The target is the bifunctional inhibitor/plant lipid transfer protein/seed storage helical domain-containing protein.

Target sequence: MKNSPSFVGLQWFTVAVMALLLSTGYLKHTEAQRVRCDPVEISWCLQAMVSNMPPSSTCCQRLKGQEPCLCRETSDPTFGGYLRLPGARRVAAACGVNFPNCR

Starting minibinder sequence: SKEALRATAEAQEAELDGLEAQFKATKKLTKEQRKITKLVLRVTRNLIQHALRRIAEAETEQEEAEIDDLLGTIQDHLTFAQALIDQ

Computed backbone of the complex, before any changes:
């Protein structure tokens, strides 16, 4: 008797499992990938960047959230001026935030 | 409320206008002090315009709370700009 319900069922199981895995993984990936670059977030660091004062916890928290964006934000014509100050890298170091030379 | 946020931001804008007039009139600042003061004033104006746009678009209490925090840092900028002009 060439009854292959396990062969046909196995084929359909693998297709269904692969479709489910692809759908689940694909959807999760698209939801979690973005960092929101907003140079307004740097304004909480004004006094620290302009003066010799240590950064506040709010400044550090906001700056950490912008870490991947700092080089782009340095070029912003309005808010980038803070990041171009000598104090900006001192503040980043004090907050433990990576702010490399953007060239 | 959105009305209160808008009133605060508009008052901050008027305060900034006064600070810019004081900045243009003063001769007390060094070249470097003028650069920093100009930067702080320019950024503050853009923050106020950004806040006014967000107020117009706000639909939730969470958005209004975030705007209130922003108006707080705008006030800090105004206070700092006044101190720079008066130094």
């Amino acid at each position: 008797m060439k009854n292959s319900p396990s062969f046909v069922g196995l084929q359909w199981f693998t297709v269904a499992v692969m479709a489910l895995l692809l759908s689940t993984g694909y959807l999760k990936h698209t939801e979690a990938q973005r960092v929101r670059c907003d140079p307004v977030e740097i304004s909480w660091c004004l006094q620290a960047m302009v003066s010799n004062m240590p950064p506040s916890s709010t400044c550090c928290q906001r700056l950490k959230g912008q870490e991947p964006c700092l080089c782009r934000e340095t070029s912003d014509p309005t808010f980038g001026g803070y990041l171009r100050l000598p104090g900006a890298r001192r503040v980043a170091a004090a907050c433990g935030v990576n702010f490399p030379n953007c060239r | 409320s959105k009305e209160a946020l808008r009133a605060t931001a508009e008052a901050q804008e008027a305060e900034l206008d006064g600070l810019e007039a004081q900045f243009k009139a003063t001769k007390k600042l060094t070249k470097e002090q003028r650069k920093i003061t100009k930067l702080v004033l320019r950024v503050t104006r853009n923050l106020i315009q950004h806040a006014l746009r967000r107020i117009a678009e706000a639909e939730t209490e969470q958005e209004e709370a975030e705007i209130d925090d922003l108006l707080g840092t705008i006030q800090d900028h105004l206070t700092f700009a006044q101190a720079l002009i008066d130094q």

All structures and binding changes described here are computed predictions, not measurements.

The first mutant carries L47->F in helix 2 of the binder, where the leucine rests against target V40, S43 and F79. Its predicted binding falls far behind that of the starting design, which remains the reference, meaning the best design so far. The mutant cannot be placed on the target with confidence, so its contacts are unknown. A rigid aromatic ring may be too bulky for the space that leucine fills.

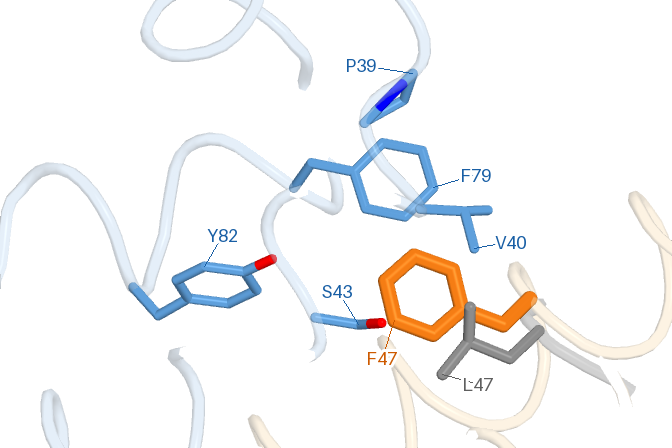
L47->F near target P39, V40, S43, F79 and Y82, with the old side chain in gray, the new one in orange and target residues in blue. Only one of the repeated predictions is pictured each time, with dashes for its possible hydrogen bonds; the text follows the consensus of the predictions, so the two can differ.

In helix 3, T73->V replaces a threonine that lies against target W44. With this edit in place, predicted binding rises sharply, and the mutant becomes the reference. Valine keeps the contact with W44 and also reaches target S43. The edit exchanges a hydroxyl for a methyl group with little change of shape, which probably gives a snugger fit beside the tryptophan ring.

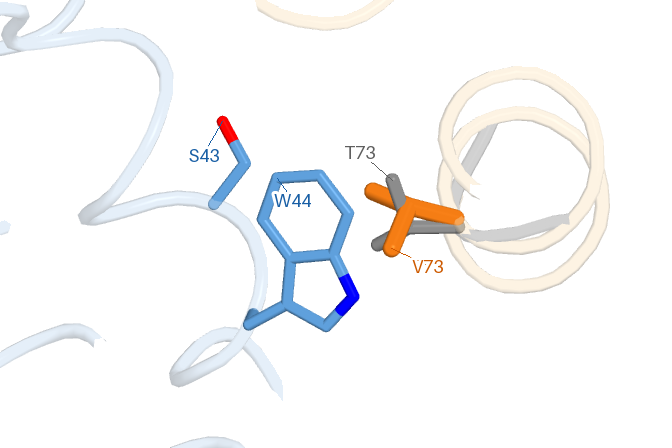
T73->V beside target S43 and W44.

V73->A trims that valine, which touches target S43 and W44, to a single methyl group. Modeling suggests that the binder loses much of its affinity, so valine stays. Alanine meets W44 but not S43. Elsewhere, binder H77 loses its hydrogen bond to target Y82, and binder V43 and F80 part from target T78 and L46, respectively. Too small a side chain here seems to alter how both helices sit.

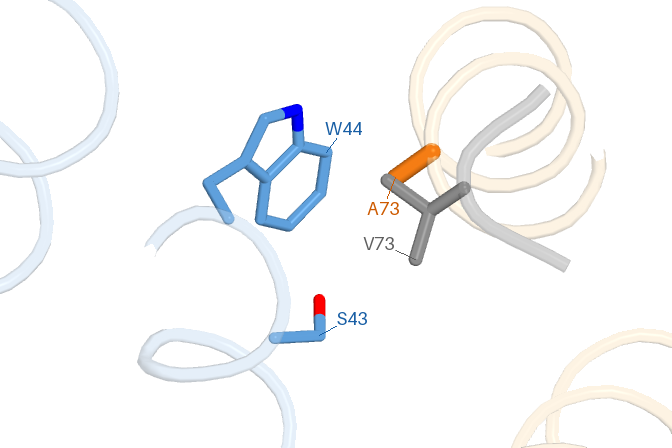
V73->A with target S43 and W44.

H77->I changes a helix 3 histidine that contacts target S43, L46 and Y82 and forms a hydrogen bond with the tyrosine. The mutant is predicted to underperform the reference by a wide margin, and H77 is kept. No reliable bound arrangement emerges. Isoleucine has neither a flat ring nor a side-chain nitrogen, so the loss may reflect shape, hydrogen bonding or both.

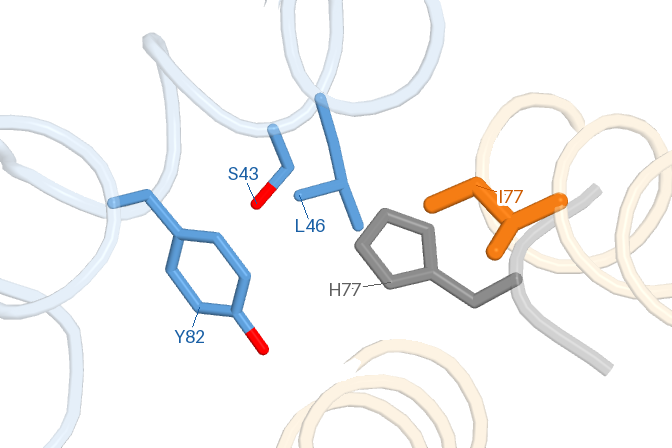
H77->I among target S43, L46 and Y82.

D69->K reverses the charge of a helix 3 aspartate that only grazes target W44. The takeaway is that predicted binding holds steady, and the reference stands. The lysine lies near target R62, another positive charge. Helix 2 gains some contacts, including a hydrogen bond from binder N46 to the backbone of target T78, and gives up others. These shifts may cancel, and water may soften the repulsion at this edge of the interface.

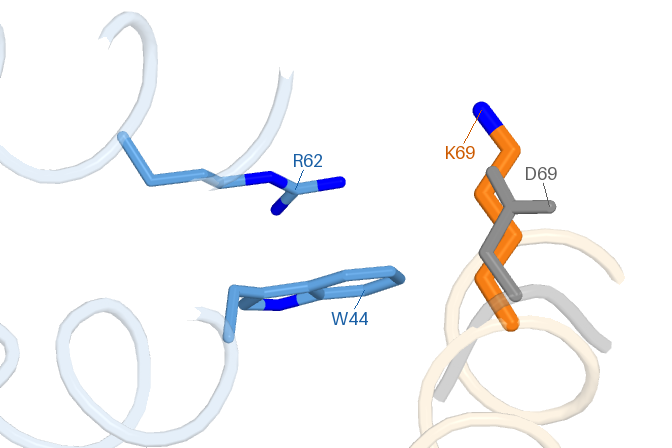
D69->K near target W44 and R62.

V73->K puts a long, charged side chain in place of the valine that meets target S43 and W44. The edit appears strongly detrimental to predicted binding and is dropped. Lysine touches only W44. Binder N46 gains a hydrogen bond to the target T78 backbone, but binder L39 leaves target Y82, and binder V43 leaves target T78 and F79. The same helix 2 shifts accompany D69->K without harm, so the cause is more likely local, perhaps the cost of partly burying a charge.

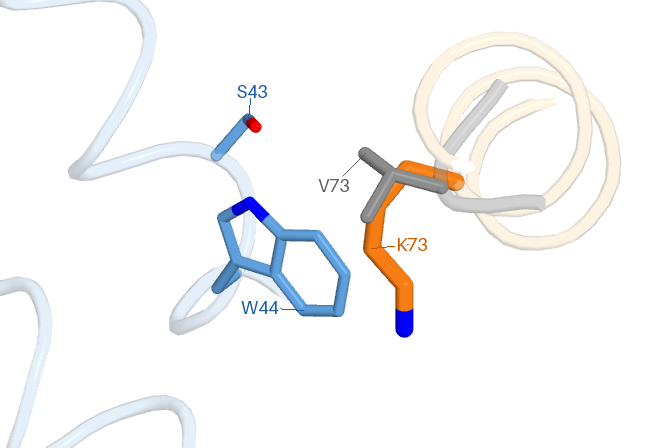
V73->K alongside target S43 and W44.

V40->L enlarges a valine in binder helix 2 that sits against target L46. Computed binding trails far behind that of the reference, which keeps its valine. Leucine retains L46 and extends to target Y82, while binder L70 picks up target W44 and binder L39 loses target L85. The contacts alone do not explain so large a drop, although the longer side chain may crowd the tyrosine.

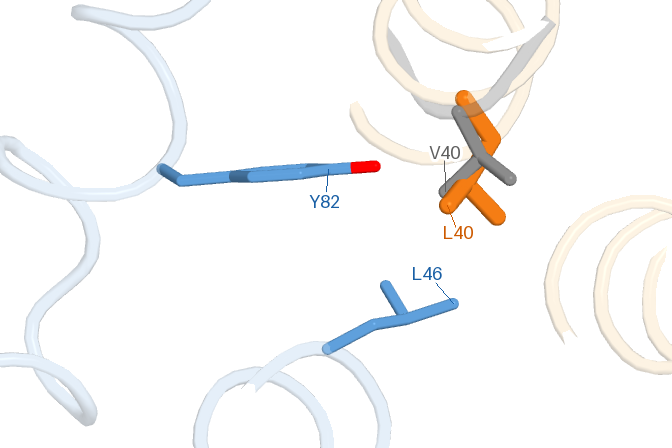
V40->L next to target L46 and Y82.

One turn along helix 2, V43->L lengthens a valine that touches target T78, F79 and Y82. With leucine in place, predicted binding rises, and this mutant, which also carries T73->V, becomes the reference. L43 lies against target F79, G81 and Y82. Binder I36 now reaches target V50 and P86, and binder N46 bonds to the target T78 backbone, while binder L39 loses target Y82 and binder V73 loses target S43. Leucine's extra reach plausibly suits this aromatic patch, where a target loop runs into a helix.

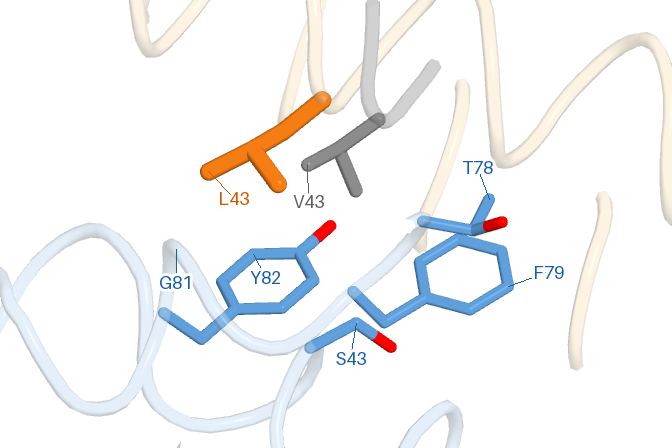
V43->L amid target S43, T78, F79, G81 and Y82.

F80->I removes a ring in helix 3 that spans target L46, Q47 and V50. Modeling suggests that the binder retains its affinity, and with no clear gain the edit is not adopted. Isoleucine covers L46 and Q47, but neither it nor binder I36 touches V50, while binder V73 regains target S43. A branched hydrophobic side chain seems sufficient here.

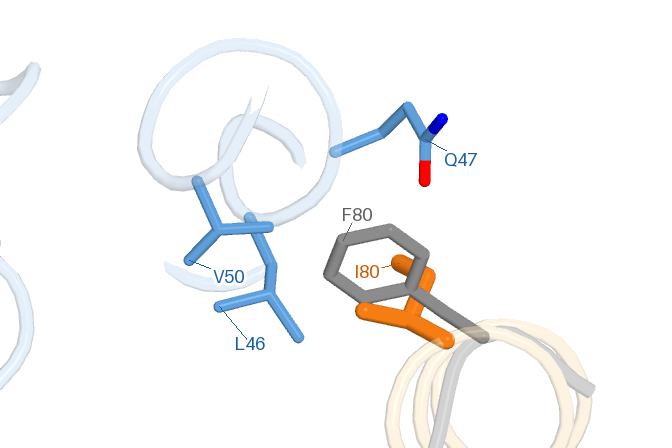
F80->I facing target L46, Q47 and V50.

D69->M gives a flexible, uncharged side chain to the helix 3 position where aspartate skims target W44. The mutant's predicted binding parallels that of the reference, which is unchanged. Methionine only brushes target W44 and R62, and binder V73 again meets target S43. The new side chain probably buries too little surface to matter.

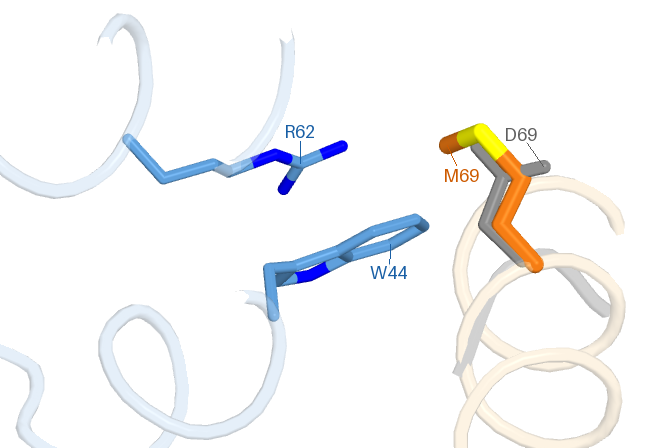
D69->M with target W44 and R62.

D69->E keeps the charge of the same aspartate, at the fringe of target W44, and extends it by one carbon. The upshot is that predicted binding holds steady, so aspartate remains. Glutamate settles against W44 and forms a salt bridge with target R62. An exposed ion pair often gains little over the contacts each charge already makes with water, which may be why this one brings no clear benefit.

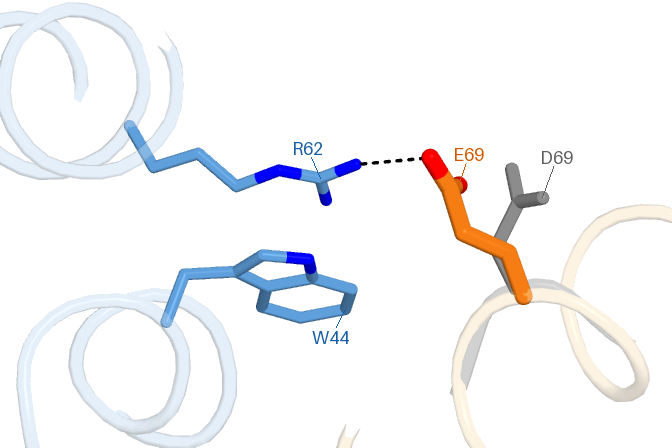
D69->E beside target W44 and R62.

L47->E introduces a carboxylate where the helix 2 leucine meets target V40, S43 and F79. The edit appears detrimental to predicted binding and is set aside. Glutamate keeps S43 and forms a hydrogen bond with target Y82, but loses V40 and F79. Binder H77 switches its hydrogen bond from Y82 to the backbone of S43, and binder F80 loses target L46. The new polar bonds apparently cannot repay the lost hydrophobic packing. Taken with L47->F, this suggests that both size and polarity matter here.

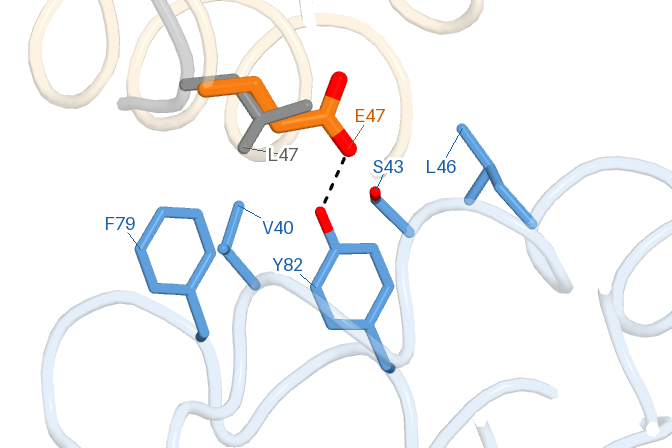
L47->E among target V40, S43, L46, F79 and Y82.

L39->Q places an amide where a helix 2 leucine leans on target G81 and L85. Predicted binding resembles that of the reference, and leucine is retained. Glutamine still touches L85 but not G81, suggesting that this position does not need a fully hydrophobic side chain.

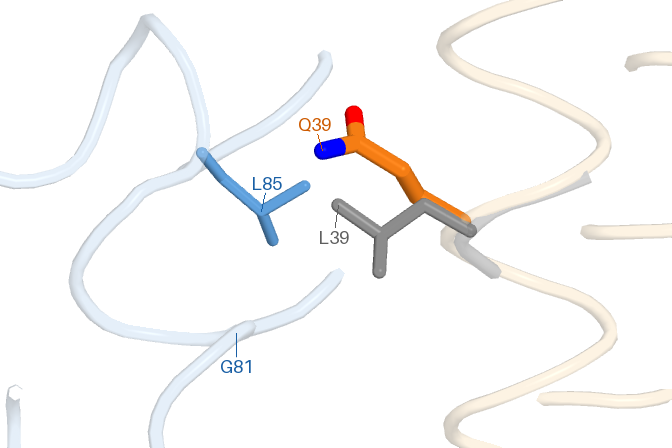
L39->Q near target G81 and L85.

L39->N substitutes a shorter amide for the same leucine beside target G81 and L85. With asparagine in place, predicted binding stays level, and the reference is unchanged. N39 makes no lasting contact with the target, and binder I36 loses target P86. Packing at position 39 therefore seems to contribute little.

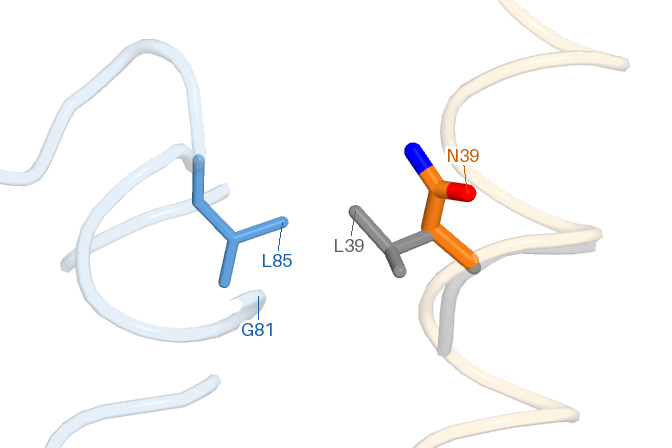
L39->N with target G81 and L85.

V73->M lengthens the helix 3 valine, which in the current reference contacts only target W44. Modeling suggests that affinity is preserved, and valine is carried forward. Methionine touches both S43 and W44 of the target, while binder L47 loses target V40. Its tolerance hints that lysine's difficulty is charge more than length, although the lysine mutant lacks V43->L.

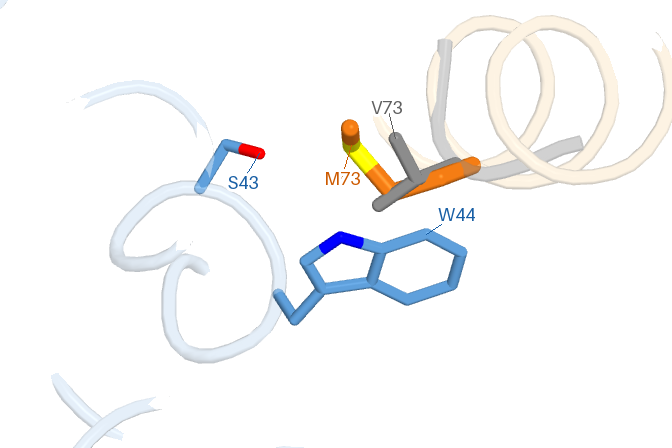
V73->M next to target S43 and W44.

V73->N replaces that valine against target W44 with a compact polar residue. The mutant's predicted binding is on a par with the reference, which stands. Asparagine maintains the W44 contact and forms a hydrogen bond with target S43. A neutral polar group thus seems acceptable here when it finds a partner, which the starting threonine does not find on the target.

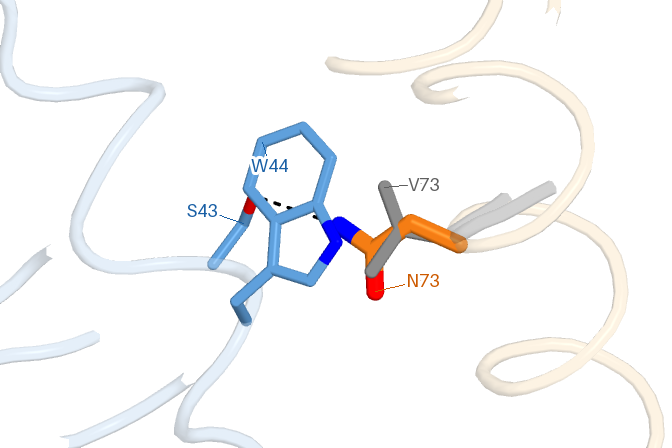
V73->N alongside target S43 and W44.

H50->M exchanges a helix 2 histidine that lies against target V40 and F79. The edit appears inconsequential for predicted binding and is not kept. Methionine holds only F79, but binder L70 takes up target V40, and binder R54 forms a salt bridge with target D38. These additions may offset the lost contact.

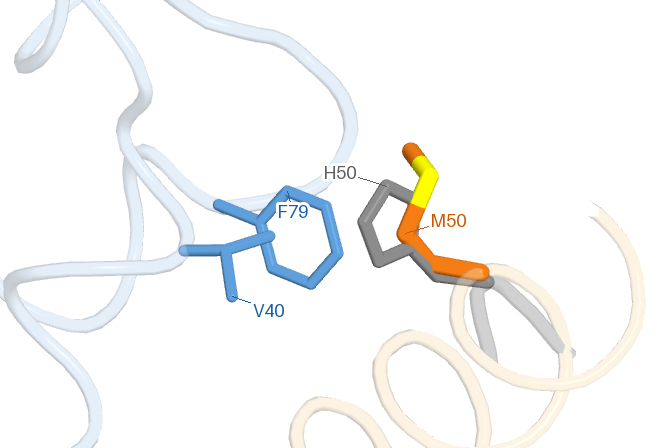
H50->M near target V40 and F79.

The best design of the series carries T73->V and V43->L. It is predicted to bind far better than the starting design, and its interface is modeled with confidence.

Final sequence: SKEALRATAEAQEAELDGLEAQFKATKKLTKEQRKITKLVLRLTRNLIQHALRRIAEAETEQEEAEIDDLLGVIQDHLTFAQALIDQ

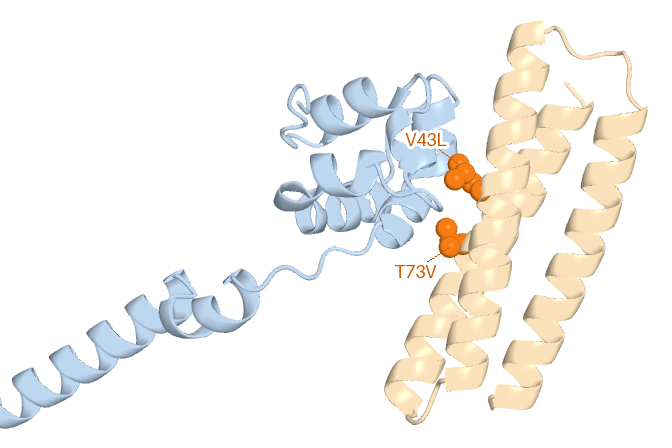
The final complex, with the target in pale blue, the binder in pale orange and the side chains from T73->V and V43->L as orange spheres.

The predictions favor a binder that lays closely fitted, mostly hydrophobic side chains from helices 2 and 3 across target V40, S43, W44, L46, F79 and Y82. On binder helix 2, they favor leucine at 43 against the aromatic patch, leucine at 47 and the smaller valine at 40. The same valine-to-leucine edit helps at 43 and hurts badly at 40, so size has to be judged site by site. On helix 3, they favor histidine at 77, hydrogen-bonded to target Y82, and an uncharged residue at 73 that fits against target W44. Valine serves there, and methionine and asparagine do about as well in the presence of L43.

The predictions disfavor alanine, lysine and threonine at binder position 73, phenylalanine and glutamate at 47, leucine at 40 and isoleucine at 77. Binder positions 39, 50, 69 and 80 tolerate the replacements tried, and even an added salt bridge at the rim leaves predicted binding about the same. Expected affinity for this target seems to depend chiefly on the fit at the center of the interface.